The binder covers a patch of strands and adjoining loops on a single-stranded DNA-binding protein from Actinomycetes, a surface that mixes exposed phenylalanines with small polar and charged side chains. It is a 64-residue minibinder that approaches with its first two helices and the loop between them. Nothing here has been measured: every structure and every effect on binding is a computed prediction.

Target sequence: MTITTKPSVSGFIATTPRRSETREGRTKFYARFAQSHAQRNDDGTFTQLDSSFSNIVAYGEAAEWALANLQKGDAFIAQGNERSYTQQRDGQAVEGEEFIANKISHDPARHPYVVDRTPRASRGQERQVSSPLDDPFNAPRPQTQAAPALGR

Starting binder: SPEAERQNREAIEILREIFAPDRPISKSEQRMLMNMLLQAYRKKGLINPELAGEFAYYEKELDQ

Modelled complex:
């Protein structure tokens, strides 16, 4: 049995998140984030190396959550992939990098929370999910698995 | 150089966003983010006088 791993980053949201839409109408979350880097010394202490600022992006449901829940200063963890890009500006190629988050959350060590364990049926009373047009993610997060497999 | 100027403008924009009042954060959080930004650009040797002035201004704001 093999454990599958995926890239991740953690750090702090450094700018107010911005909402936009892709050409296909998907929600996009964008912010800058900060990371601290450290090196372990031979005596077991840590030396602060440097810090970096980069771009973080999310799409769709992850973007909706991030826009509703993340703000400047928040500590976060994200799973996804880095993407490099090149833009033309005044005839010059300008390179950039961004991390595209497939999953993103607060870092609970910095932002403790209480998990809502209410069964979905009792929590969803005011938000009836009987219409095909209703998005299950529109209700407060139920503790039973409610994420739709079809909701891409 | 043009790249260094671009990076300094980018840093100034980030710094102003850290202190922007649209979604205020604590002075402790502002200081943390500002110090990380200073570390990132000082190590690169990219701090021009305008960026240095912005850091000095916000350092003074935090001391109030």
């Amino acid at each position: 049995m093999t454990i599958t791993t995926k890239p991740s980053v953690s750090g702090f949201i450094a700018t107010t998140p911005r909402r936009s839409e892709t050409r296909e109408g998907r929600t996009k979350f964008y912010a800058r984030f900060a990371q601290s880097h450290a090196q372990r010394n031979d005596d077991g202490t840590f030396t602060q190396l440097d810090s970096s600022f980069s771009n973080i992006v999310a799409y769709g449901e992850a973007a909706e959550w991030a826009l509703a829940n993340l703000q400047k200063g928040d500590a976060f963890i994200a799973q996804g992939n880095e993407r490099s890009y090149t833009q033309q500006r005044d005839g010059q190629a300008v390179e950039g990098e961004e991390f595209i988050a497939n999953k993103i959350s607060h870092d609970p060590a910095r932002h403790p929370y209480v998990v809502d364990r209410t069964p979905r049926a009792s929590r969803g009373q005011e938000r009836q999910v009987s219409s095909p047009l209703d998005d299950p993610f529109n209700a407060p997060r139920p503790q039973t698995q409610a994420a739709p497999a079809l909701g891409r | 150089s043009p790249e260094a100027e671009r990076q300094n403008r980018e840093a100034i924009e980030i710094l102003r966003e850290i202190f922007a009042p649209d979604r205020p954060i604590s002075k402790s959080e502002q200081r943390m983010l500002m110090n990380m930004l200073l570390q990132a650009y000082r190590k690169k040797g990219l701090i021009n006088p305008e960026l240095a002035g912005e850091f000095a201004y916000y350092e003074k704001e935090l001391d109030q």

Each variant is built on the best design so far, called the incumbent, and compared with it. Target residues are marked as such, and all others belong to the binder.

Following E29R, how does the binder compare with the incumbent in its binding to the target? E29, in helix 2, only grazes target G73 and R110.

Prediction: It binds comparably, and the starting design stays. R29 rests on target G73 and hydrogen-bonds to its backbone, but lies near the like-charged target R110, while A20 loses its backbone hydrogen bond to target K72. These changes may cancel.

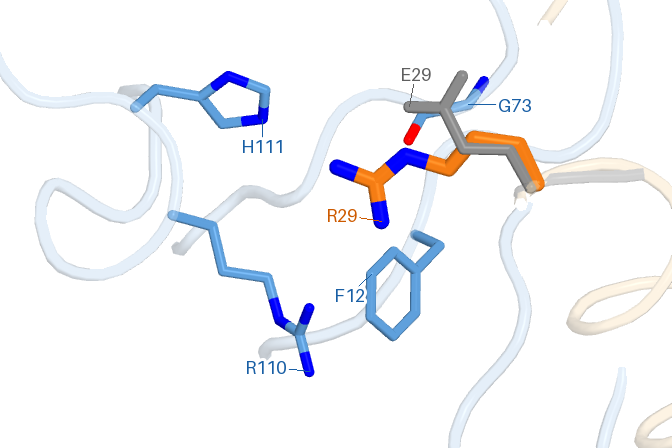
E29R beside target F12, G73, R110 and H111, with the old side chain gray, the new one orange and target residues blue. The close-ups each come from a single predicted structure, whose polar contacts are dashed; the text goes by what most predictions agree on, which may be fewer bonds.

Any binding penalty from S28A? S28, in helix 2, has no lasting contact with the target.

Prediction: None, and no bonus either, so the incumbent stands. Alanine makes no contact in its turn, which suggests that the serine hydroxyl is dispensable.

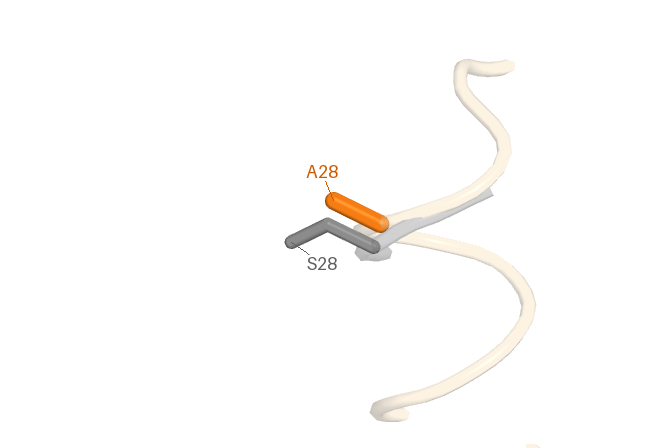
S28A, with no target residue near enough to draw.

Is binding preserved in the A20R+A40E variant? A20, in the loop, makes a backbone hydrogen bond with target K72, and A40, in helix 2, lies against target S51.

Prediction: No, it is greatly reduced, and no reliable binding arrangement emerges. Arginine might be repelled by target K72, or glutamate might be too large and too acidic so near target D50. Either could be responsible.

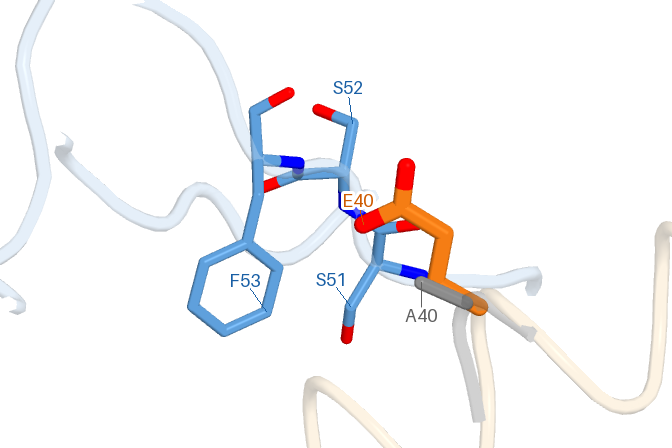
A40E laid onto the incumbent's pose, with target S51, S52 and F53.

Following R6T+E29T+M36F, how does binding compare? R6, in helix 1, touches target V94 near target R89, and E29 skims target G73 and R110. M36, in helix 2, nestles among target F12, A34, Q35, S36, S51 and F53.

Prediction: It binds worse than the incumbent. T6 loses hold of the target, T29 rests on target G73, and F36 keeps the methionine's neighbours except target Q35. The salt bridge from E10 to target R32 also goes. A rigid ring may fit less well than flexible methionine, though the replacements share the blame.

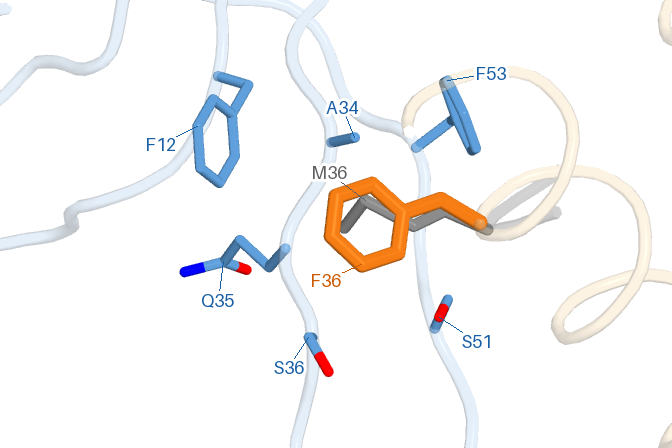
M36F among target F12, A34, Q35, S36, S51 and F53.

Any binding penalty from F19Y? F19 ends helix 1 and makes no persistent target contact.

Prediction: Yes, a penalty. Y19 merely brushes target K72, so the contacts do not explain the loss. The added hydroxyl may disturb the binder's own packing beside the loop.

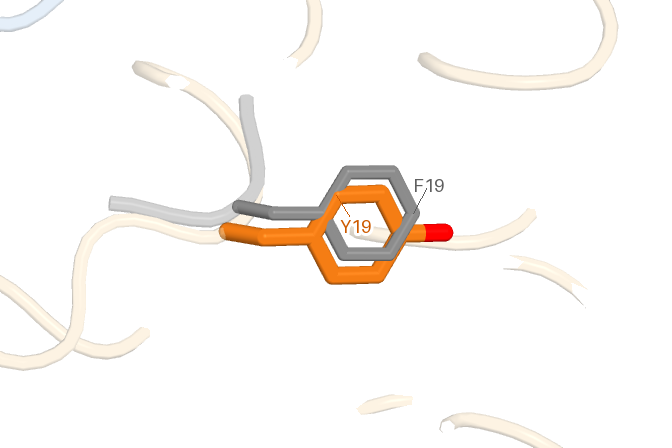
F19Y, with no target residue within drawing distance.

Is binding preserved in the I18D+Q39H+K43I variant? I18, in helix 1, has a backbone hydrogen bond with target K72. In helix 2, Q39 hydrogen-bonds to target S51, and K43 forms a salt bridge with target D50.

Prediction: No, it falls sharply, and the binder cannot be placed with confidence. Aspartate puts a charge in a hydrophobic position and favors helices poorly, while the other replacements alter polar contacts. Their effects cannot be separated.

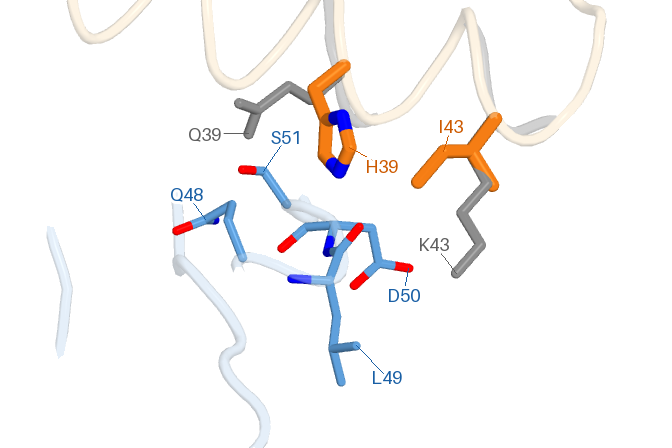
Q39H+K43I laid onto the incumbent's pose, with target Q48, L49, D50 and S51.

Following R16A+A20R+A40E, how does the binder fare? R16, in helix 1, has no regular target partner, while A20 bonds through the backbone to target K72 and A40 meets target S51.

Prediction: It binds far worse, again without a dependable pose. Removing a nearby positive charge does not rescue A20R+A40E, so that pair remains the likely cause.

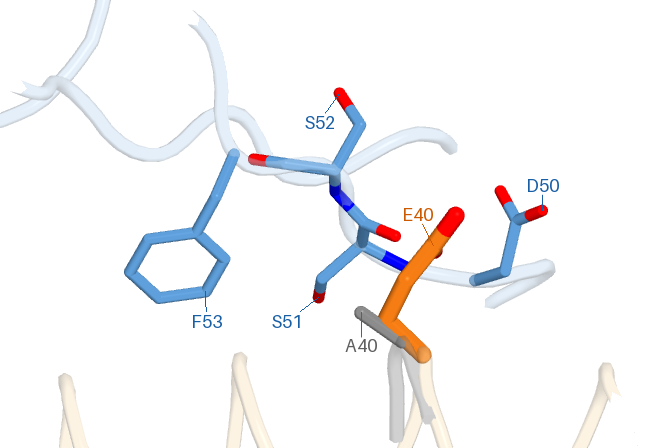
A40E on the incumbent's pose, next to target D50, S51, S52 and F53.

Any binding penalty from L33K+L37M? Both leucines are in helix 2, L33 against target A14 and L37 against target F53.

Prediction: Yes, a heavy one, and the complex has no well-defined geometry. Burying a lysine on this nonpolar patch is plausibly costly, although the methionine may contribute too.

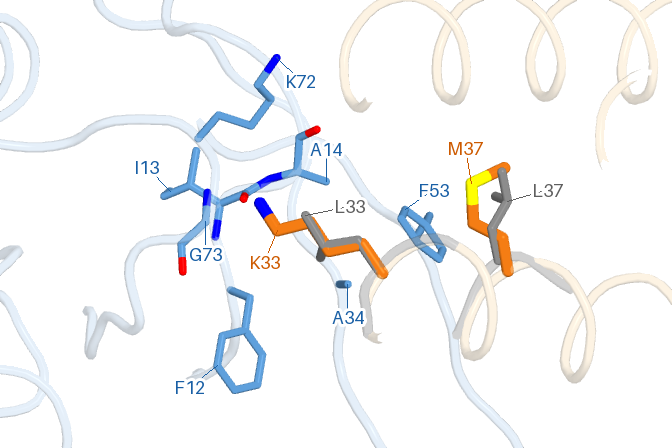
L33K+L37M laid onto the incumbent's pose, with target F12, A14, F53 and K72 among the residues drawn.

Is binding preserved in the N8T+R23V+K43A variant? N8, in helix 1, stays clear of the target. R23, in the loop, touches and hydrogen-bonds to target Q71, and K43 pairs with target D50.

Prediction: Preserved and improved, making this the new incumbent. V23 settles against target T16 and K72, with a backbone hydrogen bond to the latter. A43 still touches target D50, and T8 touches nothing. Removing a positive charge near target K72 may help, though no replacement is isolated. The salt bridge at position 43 appears expendable.

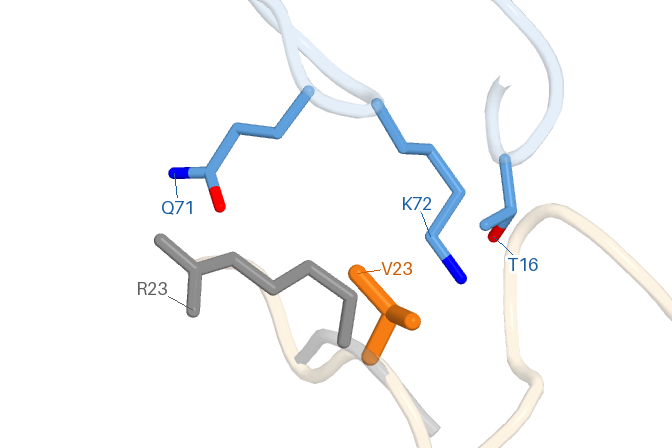
R23V with target T16, Q71 and K72.

Following E29R on this new background, how does binding compare? E29 now has only a glancing contact with target G73.

Prediction: It binds better, and E29R is carried forward. R29 lies against target F12 and G73 and hydrogen-bonds to the G73 backbone. In the loop, D22 gains a hydrogen bond to target T16 and a salt bridge with target K72, and V23 reaches target Q71, though I18 loses its backbone bond. Since the same replacement was neutral earlier, its value seems to depend on the surrounding sequence, perhaps through how the loop sits.

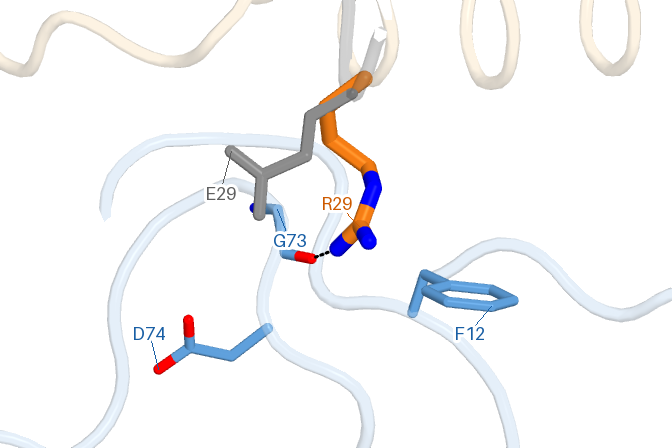
E29R with target F12, G73 and D74.

Any binding penalty from E10Y+L37M? E10, in helix 1, lies along target R32 and forms a salt bridge with it, while L37 contacts target F53.

Prediction: Yes, a large penalty. Y10 still touches and hydrogen-bonds to target R32, and M37 still meets target F53, but R6 leaves target V94. A neutral hydroxyl is probably a poor substitute for the charge pair, although L37M has now appeared in two heavy losses.

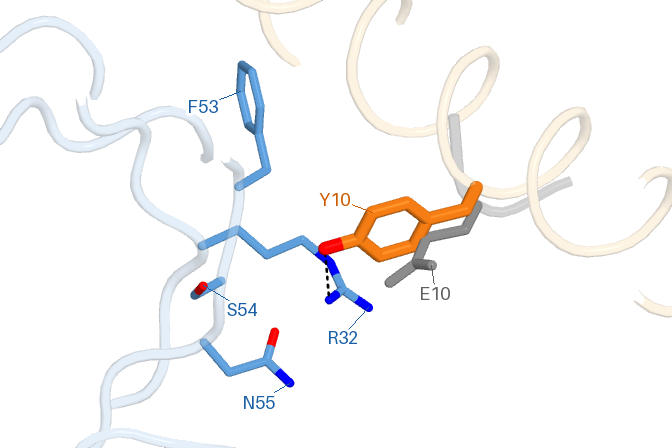
E10Y with target R32, F53, S54 and N55.

Is binding preserved in the E17D+I25T variant? E17, in helix 1, rests on target T15, hydrogen-bonds to the backbone of target T16 and has a backbone bond with target K72. I25, in the loop, leans on that lysine.

Prediction: No, it is reduced. D17 keeps those contacts, adding another hydrogen bond to target T16 and a salt bridge with target R18. T25 stays on target K72 and I18 regains its bond, but V23 leaves target T16. The contacts hardly explain the loss; aspartate's weaker helix preference or threonine's polarity might.

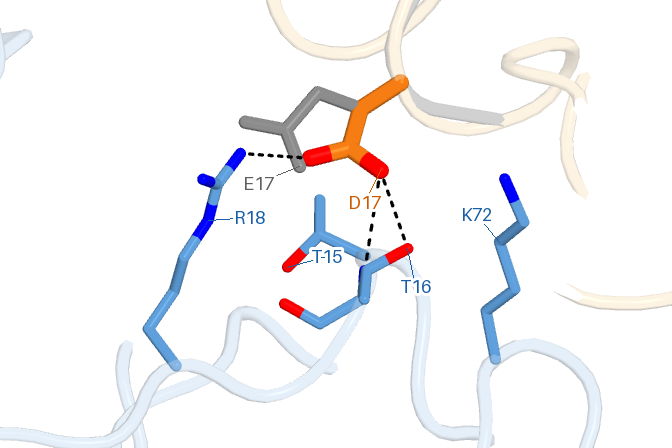
E17D with target T15, T16, R18 and K72, the old binder laid onto the new pose.

Following E17P+M32Y, how does the binder compare with the incumbent? E17 engages target T15, T16 and K72, and M32, in helix 2, sits against target F12.

Prediction: It binds far worse, with no trustworthy pose. Proline lacks a backbone NH and probably distorts helix 1 where it meets the target loop. The bulkier tyrosine could add to the damage.

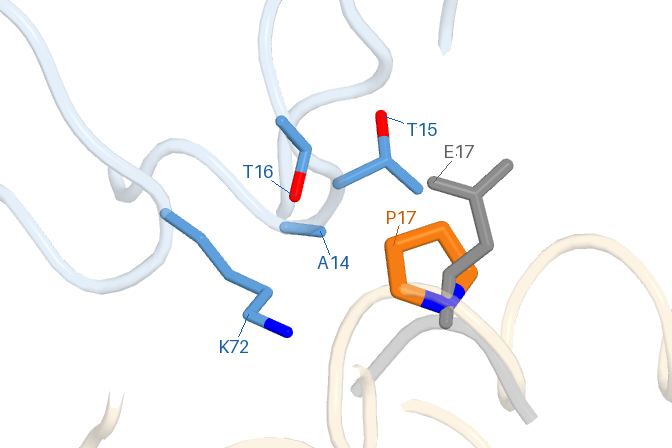
E17P laid onto the incumbent's pose, with target A14, T15, T16 and K72.

Any binding penalty from E10W+I18D? E10 pairs with target R32, while I18 lightly touches target A14 and K72.

Prediction: Yes, a severe one, and the binder's placement becomes uncertain. Tryptophan cannot form the salt bridge, and aspartate again displaces a hydrophobic residue. Both positions have featured in earlier large losses, so either could be at fault.

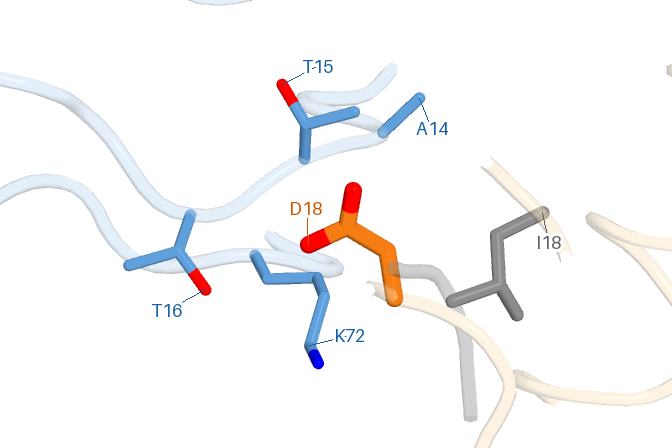
I18D on the incumbent's pose, near target A14, T15, T16 and K72.

Is binding preserved in the A11G+I14L variant? Both sites are in helix 1, where A11 makes no steady contact and I14 presses on target R32 and F53.

Prediction: Preserved and improved, so both replacements join the incumbent. L14 keeps the same partners, and G11 has none. I18 recovers its backbone bond to target K72, while E10 no longer lies along target R32 and V23 leaves target T16 and Q71. Leucine's shape may seat the helix better, but the contacts offer no clear explanation, and glycine may matter too.

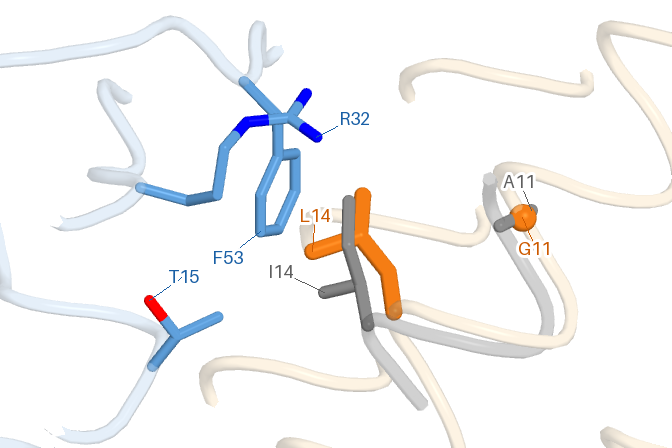
A11G+I14L with target T15, R32 and F53.

Following A20S+L38K+E61L, how does binding compare? A20 has its backbone bond to target K72, whereas L38 in helix 2 and E61 in helix 3 are out of contact.

Prediction: It binds worse. S20 keeps the bond, and K38 and L61 remain off the interface. E17 and V23 gain backbone-mediated bonds to target T16 and K72 respectively, but D22 loses its hold on both. Changes within the binder may have shifted the loop.

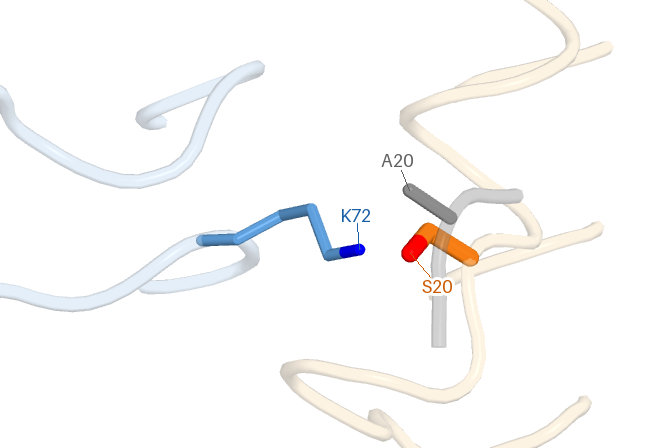
A20S next to target K72.

Any binding penalty from M32R+A40F? M32 contacts target F12, and A40 now just skims target S51, S52 and F53.

Prediction: Yes, a penalty. F40 presses on those residues, and the binder's new arginine stays on target F12 but approaches target R110. R29 swaps its bond to target G73 for a salt bridge with target D74, L14 leaves target R32, and M36 leaves target S51. Charge repulsion, or a ring wedging the helix outward, could account for this.

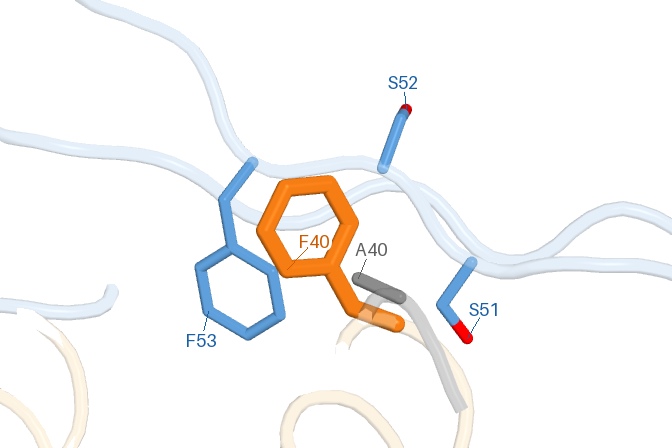
A40F against target S51, S52 and F53.

Is binding preserved in the E10F+A40Q variant? E10 holds its salt bridge with target R32, and A40 sits lightly over target S51, S52 and F53.

Prediction: No, it is much reduced. F10 touches target R32 without pairing its charge, and Q40 meets target S51. R6 loses target V94, and A43 loses target D50. The missing salt bridge and crowding at position 40 are both plausible causes.

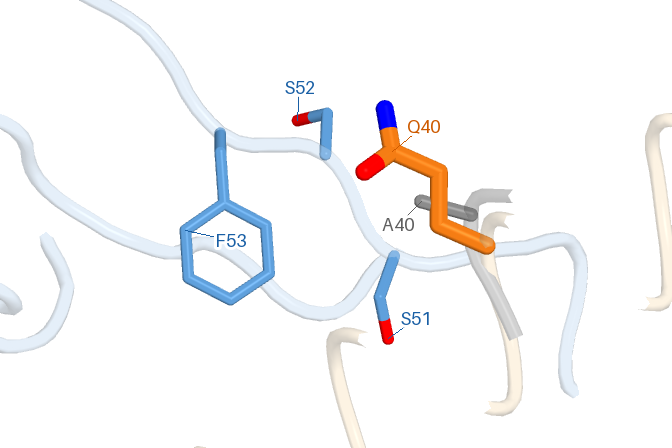
A40Q beside target S51, S52 and F53.

Following D22E, how does the binder compare with the incumbent? D22 hydrogen-bonds to target T16 and forms a salt bridge with target K72.

Prediction: It binds worse. E22 makes no lasting contact, and R6 leaves target V94, although E17 and V23 pick up backbone-mediated bonds to target T16 and K72. With the charge unchanged, the extra methylene probably carries the carboxylate out of position.

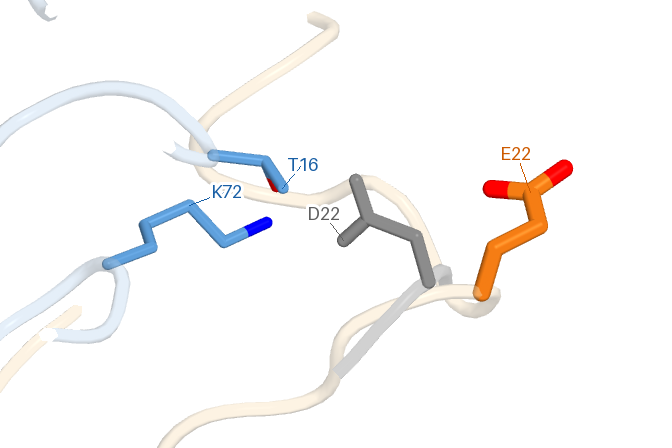
D22E with target T16 and K72.

The best design overall carries N8T+A11G+I14L+R23V+E29R+K43A. It is predicted to bind far better than the starting design, and its interface is modelled with confidence.

Final binder: SPEAERQTREGIELLREIFAPDVPISKSRQRMLMNMLLQAYRAKGLINPELAGEFAYYEKELDQ

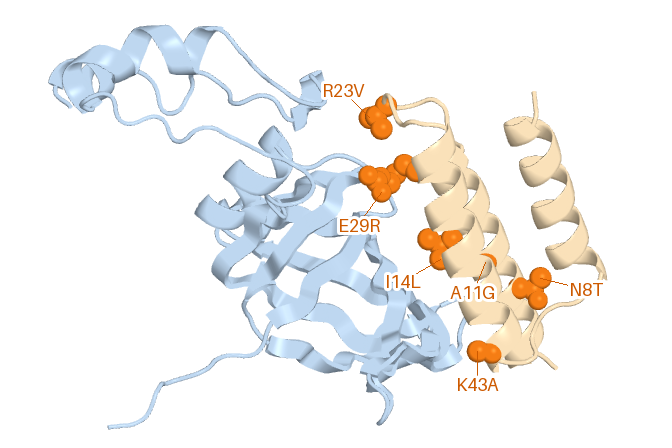
The whole final complex, with the target pale blue, the binder pale orange and side chains that differ from the start as orange spheres.

What does this target want from a binder? The predictions favor a nonpolar centre, with L14 and L37 on target F53, M32 on target F12, L33 on target A14, and M36 spread over target A34 to S36, S51 and F53. Around target K72 they favor backbone hydrogen bonds from positions 17, 18 and 20, aliphatic side chains at 23 and 25, and a short aspartate at 22 that also reaches target T16. At the rim, the favored design has E10 paired with target R32, Q39 bonded to target S51, and R29 reaching the backbone of target G73, a benefit seen only once N8T+R23V+K43A is in place.

The predictions weigh against glutamate at 22 and tyrosine at 19, each tried alone. They also disfavor aromatics at 10, anything tried that is larger than alanine at 40, charges at 18, 20, 32 or 33, methionine at 37 and proline at 17. Those warnings are less certain, because each comes from variants with several replacements.